Client: My target is an HMA domain-containing protein from Chitinophagaceae: MHILVFKTNLEDMGLVHHAGRLLNPMSGIHRWNVDLHDNDNILRIEADLLVSPRQVEHLLQSAGFECEELAD

The starting binder is this nanobody: EVQLLESGGGEVQPGGSLRLSCAASGFISSIIAMYWYRQAPGKQREWVSTIFDDGGTRYAESVKGRFTISRDNAKNTLYLQMSSLRAEDTAVYYCATLSYDSGSENPGELYLYWGQGTLVTVKP

Computed backbone of the complex, before any changes:
């Protein structure tokens, strides 16, 4: 299991709810949350090692959200 | 699998309106979001609008207030009502879906399916 971290534009609970419609069915994601108090709206995902950051980026970008993996 | 067929494109004057339709068939109960994209000549395909399975909608900034995405669940048809059209809106418009592929050996995988596109031309 590893932790994936992304900068997003998920700036309110409505956007987080819609992002959840995409994330919740994705196989291998165990938990996720968004920090709404941060200007970068950090999305944190706990996932199986086979879940790549690119899969998450493409999933959210396909619905018009911004999502970019943060470097360490 | 999901099959998508767009229609409703054509020529229109600036300030005019068109309604695009996208008929969905196949295993449509697994669709969790539907999209409109467009691709202008010489440009990359760009996202236009999203409708989620709970009816929530999102729009690209360039089309907010002019375009409305909607879905008729009884007909399994996605619509894009376009108004106040501008020359910059000229593009091939694509319908797309995000869904589970129930024919896959990998349950829980999400797939993006695309239609063939319908051309919208806004005269200069």
């Amino acid at each position: 299991m590893h932790i994936l971290v992304f900068k997003t534009n998920l700036e309110d609970m409505g956007l987080v709810h819609h992002a959840g419609r995409l994330l919740n069915p994705m196989s291998g994601i165990h938990r996720w949350n968004v920090d709404l108090h941060d200007n970068d709206n950090i999305l944190r995902i706990e996932a199986d090692l086979l879940v790549s950051p690119r899969q998450v980026e493409h999933l959210l970008q396909s619905a018009g959200f911004e999502c970019e993996e943060l470097a360490d | 699998e999901v099959q998508l067929l767009e229609s409703g494109g054509g020529e229109v004057q600036p300030g005019g309106s068109l309604r695009l339709s996208c008929a969905a068939s196949g295993f449509i109960s697994s669709i969790i979001a539907m999209y409109w994209y467009r691709q202008a000549p010489g440009k990359q395909r760009e996202w236009v609008s999203t409708i989620f399975d709970d009816g929530g909608t999102r729009y690209a900034e360039s089309v907010k207030g002019r375009f409305t995405i909607s879905r008729d669940n009884a007909k399994n048809t996605l619509y894009l009502q376009m108004s106040s059209l501008r020359a910059e809106d000229t593009a091939v418009y694509y319908c797309a879906t995000l869904s589970y592929d129930s024919g896959s050996e990998n349950p829980g995988e999400l797939y993006l399916y695309w239609g063939q596109g319908t051309l919208v031309t806004v005269k200069p």

How does it sit?

Consultant: All structures and outcomes here are computed, and only experiments could confirm them. Numbering is sequential along each chain, with no antibody scheme.

The binder's F52 lies against target H18, L22, A63 and F65. Binder Y35, Y37 and T50 form hydrogen bonds around target S62 and A63, at a helix end that binder W47 also covers. Binder D53 makes a salt bridge with target R21, and D54 hydrogen-bonds to target H17. Binder I32 rests on target L22, L98 and L110 meet target L59, and Y100 hydrogen-bonds to the backbone of target P25.

Client: What happens in the first trial, with A to L at position 33 and F to W at position 52?

Consultant: Computed binding goes down. A33 only grazes target L22, while F52 already fits among several target residues. The larger side chains may crowd that patch, but the variant has no reliable pose, and neither mutation is isolated.

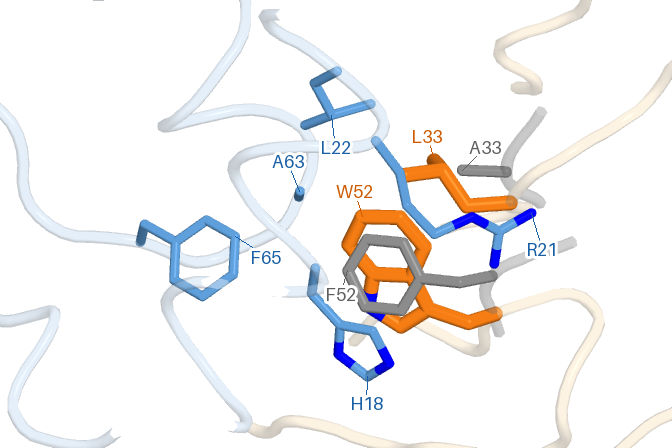
A to L at position 33 and F to W at position 52 near target H18, L22 and F65, with old side chains gray, new ones orange and target residues blue. The close-ups each come from a single predicted structure, whose polar contacts are dashed; some don't hold up in repeat predictions, and the text doesn't count them.

Client: And D to A at position 54?

Consultant: That is a predicted loss against the start. Alanine cannot make the aspartate's hydrogen bond to target H17, a plausible cause, although the variant's placement is uncertain.

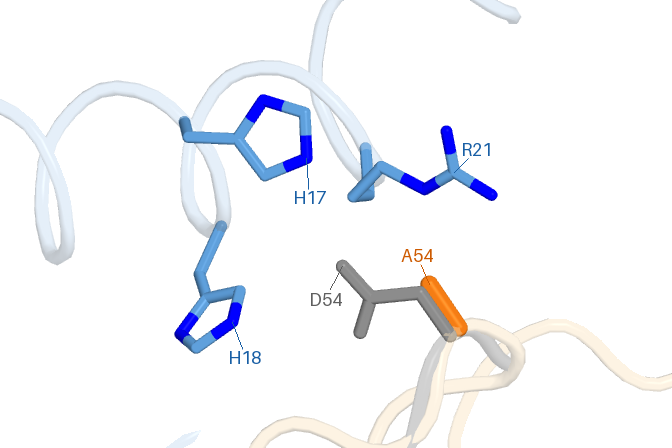
D to A at position 54, laid onto the earlier pose, with target H17, H18 and R21.

Client: What about D to T at position 54?

Consultant: It is also expected to hurt, and no dependable pose emerges. Threonine can hydrogen-bond, so aspartate's charge or geometry may matter beside target H17 and R21.

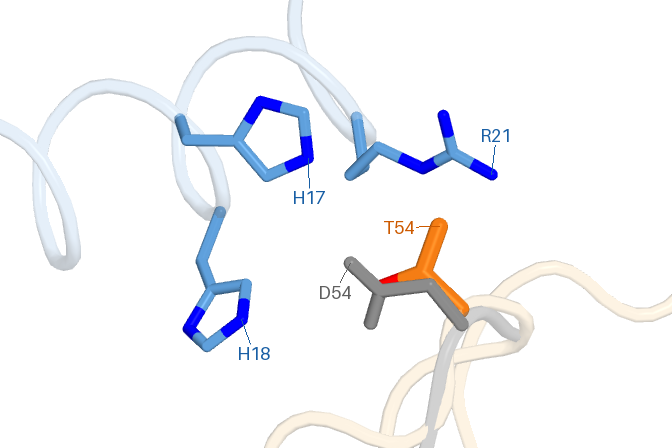
D to T at position 54, laid onto the earlier pose, with target H17, H18 and R21.

Client: How does A to L at position 33 fare with Y to S at position 35?

Consultant: Computed binding falls. Y35 hydrogen-bonds to target S62 and covers S62 and A63, which serine is probably too short to do. The new contacts are unresolved, and L33 could share the blame.

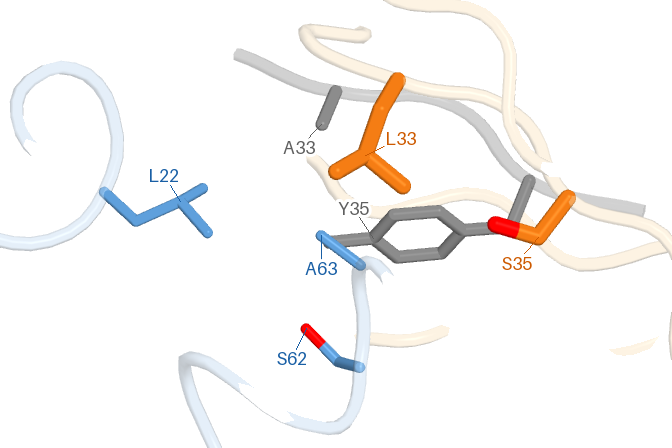
A to L at position 33 and Y to S at position 35, with target L22, S62 and A63.

Client: And I to Y at position 32?

Consultant: The result is a predicted loss. Isoleucine makes a compact hydrophobic contact with target L22. Tyrosine may be too bulky there, though no trustworthy pose shows this.

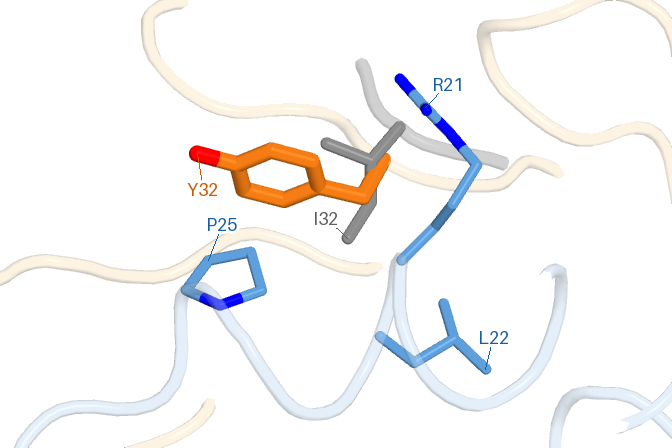
I to Y at position 32, with target R21, L22 and P25.

Client: What does T to P at position 50 do?

Consultant: It is expected to hurt. T50 hydrogen-bonds to the backbone of target A63. The variant cannot be placed reliably, but proline has no hydrogen-bond donor and may distort the binder's strand.

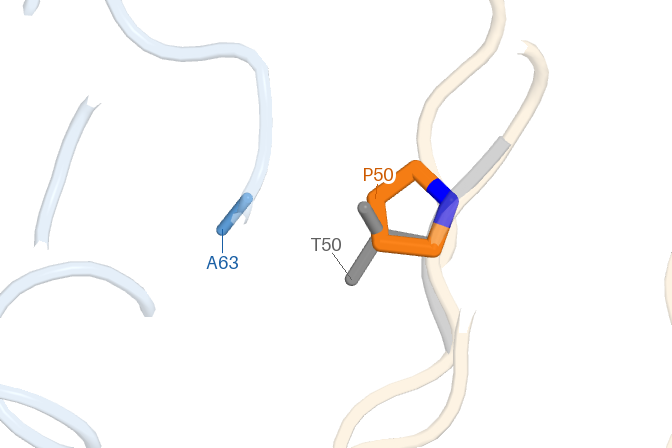
T to P at position 50, laid onto the earlier pose, with target A63.

Client: And R to K at position 58?

Consultant: Computed binding goes down, and the pose becomes uncertain. R58 only brushes target L15 and H18, and lysine keeps its charge, so these contacts do not explain the result.

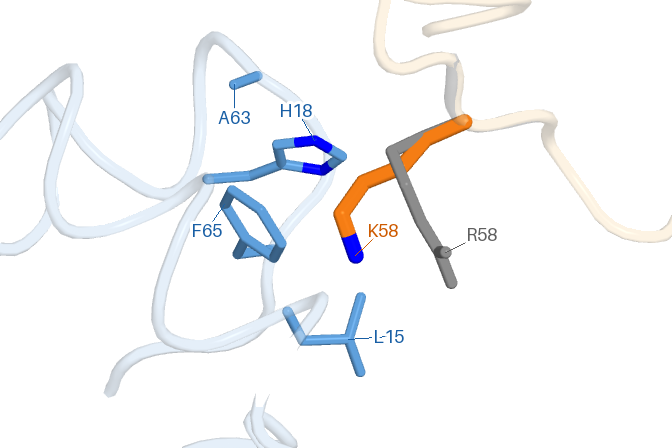
R to K at position 58, laid onto the earlier pose, with target L15, H18, A63 and F65.

Client: How about F to H at position 52?

Consultant: That brings a predicted loss, with no clear placement. Histidine's smaller, more polar ring probably suits hydrophobic target L22, A63 and F65 less well.

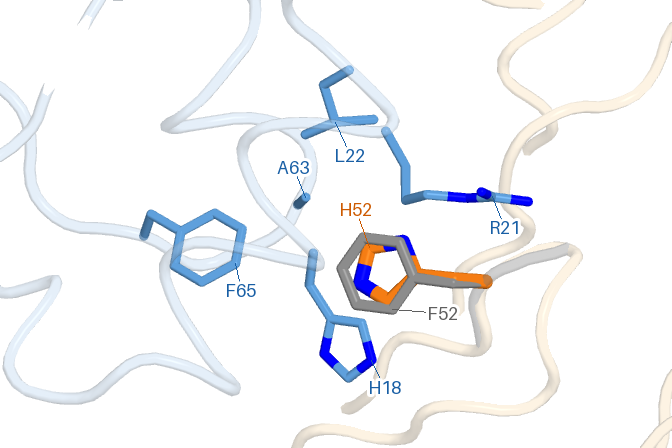
F to H at position 52, laid onto the earlier pose, with target H18, L22, A63 and F65.

Client: And G to Q at position 56?

Consultant: This mutation is expected to hurt, so the start remains the running best. G56 scarcely reaches target H18, and the glutamine's contacts are unknown. The CDR2 turn may need glycine's flexibility or small size.

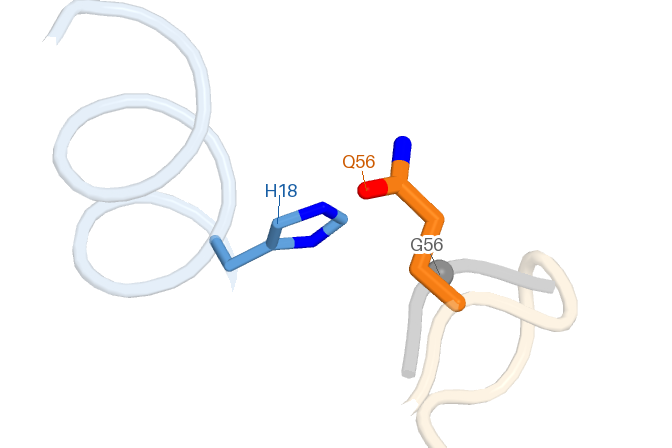
G to Q at position 56, with target H18.

Client: What about E to G at position 109?

Consultant: Computed binding goes up sharply, making this the running best. Neither residue holds a steady target contact, but the neighbours gain some: binder G108 forms a backbone-to-backbone hydrogen bond with target S27, and L110 settles against target M26. Added flexibility or the removed charge may let CDR3 lie closer to this target loop.

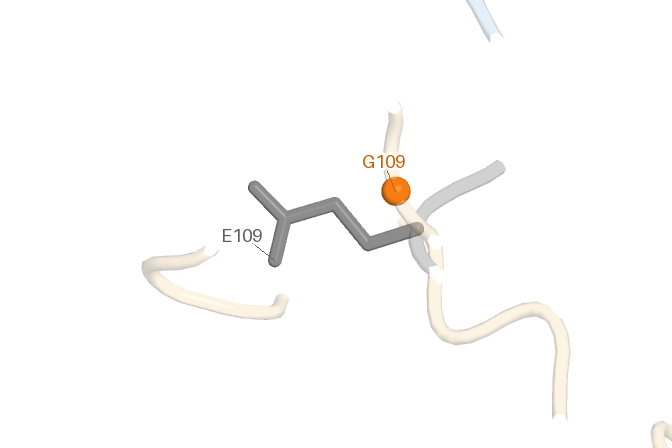
E to G at position 109, with no target residue near enough to draw.

Client: On that design, what do R to L at position 58 and Y to R at position 100 do?

Consultant: They give a predicted gain, and both carry forward. In the G109 design, R58 hydrogen-bonds to the backbone of target A63 and G64 and leans on target F65. Leucine keeps only the F65 contact, while binder W47 gains a hydrogen bond to the backbone of target A63. Position 100 just grazes target P25 before and after. Leucine may suit the aromatic neighbour, but neither mutation can be credited alone.

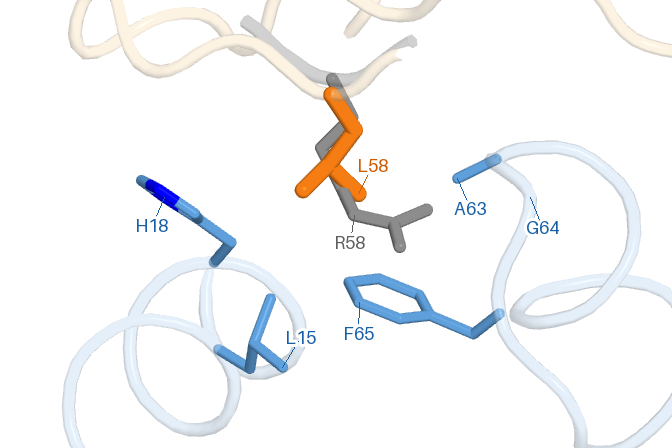
R to L at position 58, with target A63, G64 and F65.

Client: And P to H at position 107?

Consultant: Computed binding is essentially unchanged, so the running best keeps proline. Proline rests against target L50, whereas histidine makes a backbone hydrogen bond to target Q55, perhaps an even trade.

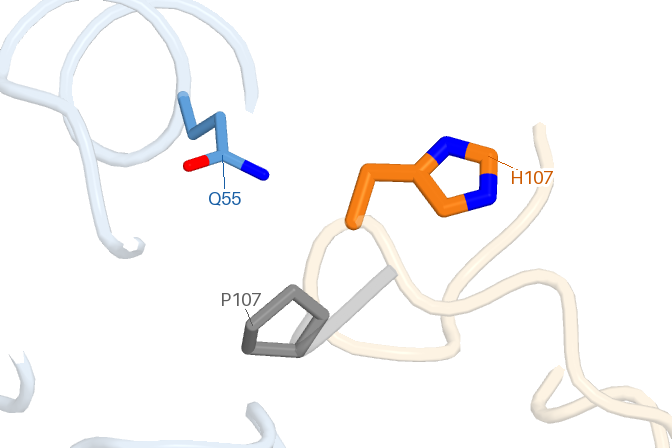
P to H at position 107, the old binder laid onto the new pose, with target Q55.

Client: How about I to V at position 32 with F to P at position 52?

Consultant: That is a large predicted loss, without a credible pose. In the running best, I32 touches target P25, and F52 spans target H18, R21, L22, A63 and F65. Proline is unlikely to fill the ring's place, though the valine may also contribute.

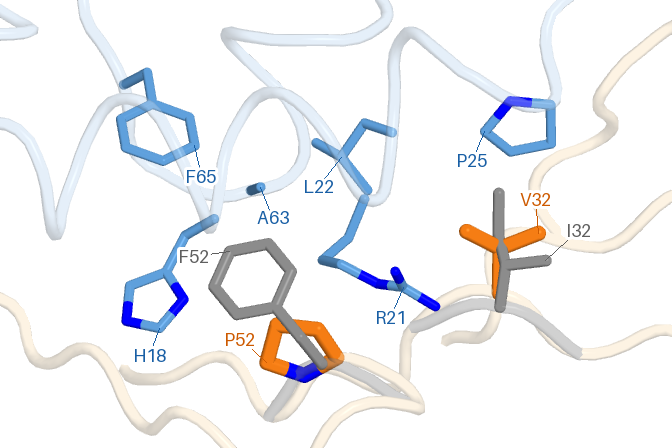
I to V at position 32 and F to P at position 52, laid onto the earlier pose, with target L22, P25 and F65.

Client: And L to M at position 98?

Consultant: It is expected to help, and it joins the running best. Both side chains lie against target L59, and binder I32 regains contact with target L22. Flexible, unbranched methionine may let the surfaces fit more closely.

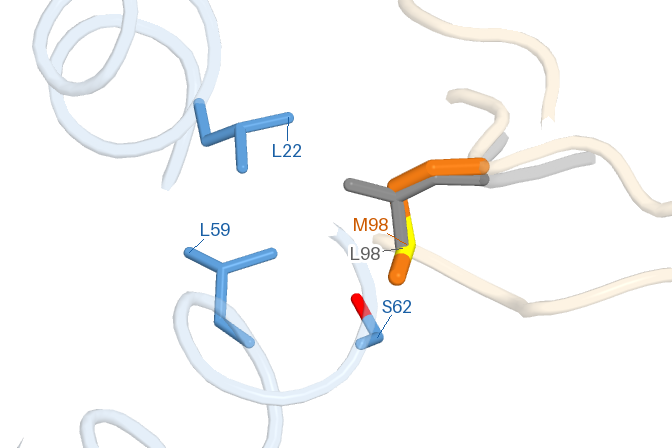
L to M at position 98, with target L22, L59 and S62.

Client: What does F to H at position 52 do in this background?

Consultant: Computed binding drops steeply, and the pose is unresolved. The mutations carried forward apparently cannot make up for losing phenylalanine's fit between target H18, R21, L22, A63 and F65.

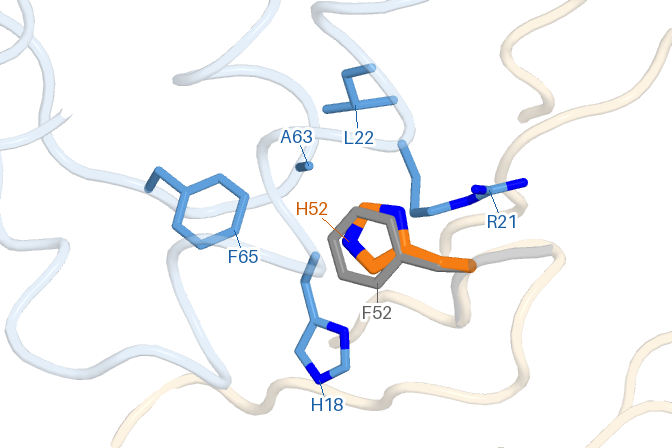
F to H at position 52, laid onto the earlier pose, with target H18, R21, L22 and F65.

Client: And F to Q at position 52?

Consultant: It is expected to hurt badly. The new contacts are uncertain, but a flexible polar amide is probably a poor substitute for a flat hydrophobic ring against target L22 and F65.

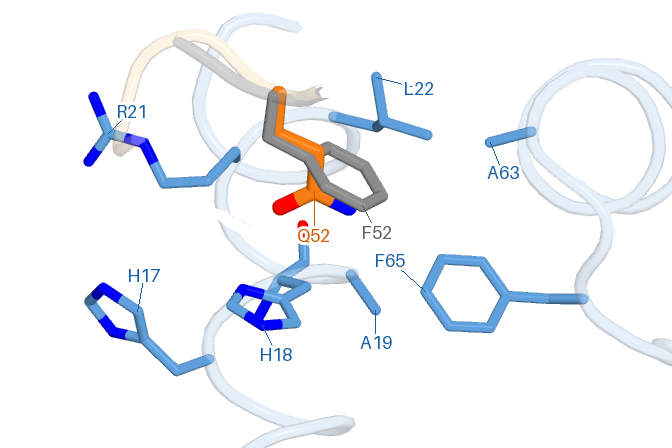
F to Q at position 52, laid onto the earlier pose, with target H18, L22, A63 and F65.

Client: What about F to N at position 52 with L to I at position 110?

Consultant: The predicted loss is large, and no reliable pose results. Small, polar asparagine likely leaves the F52 site underfilled, while isoleucine's different branching could disturb L110's contacts with target M26 and L59. This trial cannot separate the two.

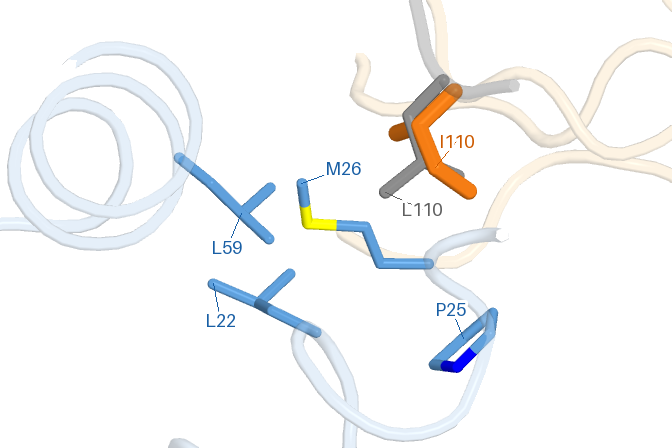
L to I at position 110, laid onto the earlier pose, with target L22, P25, M26 and L59.

Client: Which design comes out best overall?

Consultant: It is this one: EVQLLESGGGEVQPGGSLRLSCAASGFISSIIAMYWYRQAPGKQREWVSTIFDDGGTLYAESVKGRFTISRDNAKNTLYLQMSSLRAEDTAVYYCATMSRDSGSENPGGLYLYWGQGTLVTVKP

It combines R to L at position 58, L to M at position 98, Y to R at position 100 and E to G at position 109. Its computed binding is far above the start's, and its interface is confidently predicted.

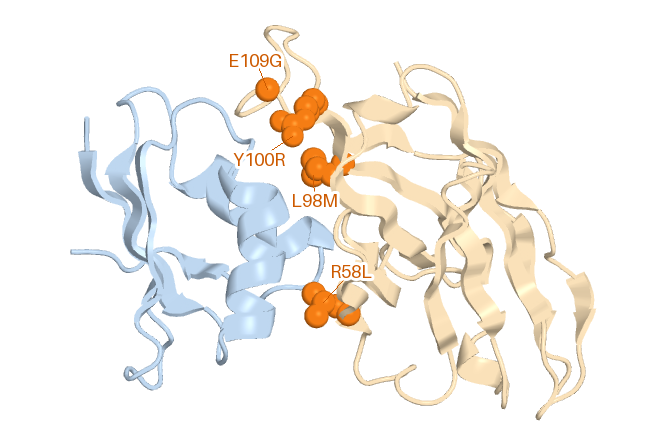
The final complex, with the target pale blue, the binder pale orange and side chains that differ from the start as orange spheres.

Client: So what does this target want from a binder?

Consultant: The predictions favor phenylalanine at binder position 52, set among target H18, R21, L22, A63 and F65. Around it they favor hydrophobic side chains: I32 on target L22, L58 on target F65, M98 on target L59, and L110 on target M26 and L59.

In the favored design, binder Y35, Y37, W47 and T50 supply hydrogen bonds to target S62 and A63, mostly to the backbone. Acidic D53 pairs with target R21, and D54 now hydrogen-bonds to target H18. Glycine is preferred at 109, apparently helping the CDR3 backbone reach target S27.

The predictions argue against replacing F52, since every variant that does so loses computed binding. They also disfavor tyrosine at 32, proline at 50, alanine or threonine at 54, glutamine at 56 and lysine at 58. Valine at 32, leucine at 33, serine at 35 and isoleucine at 110 appear only in losing pairs, so their individual effects remain open.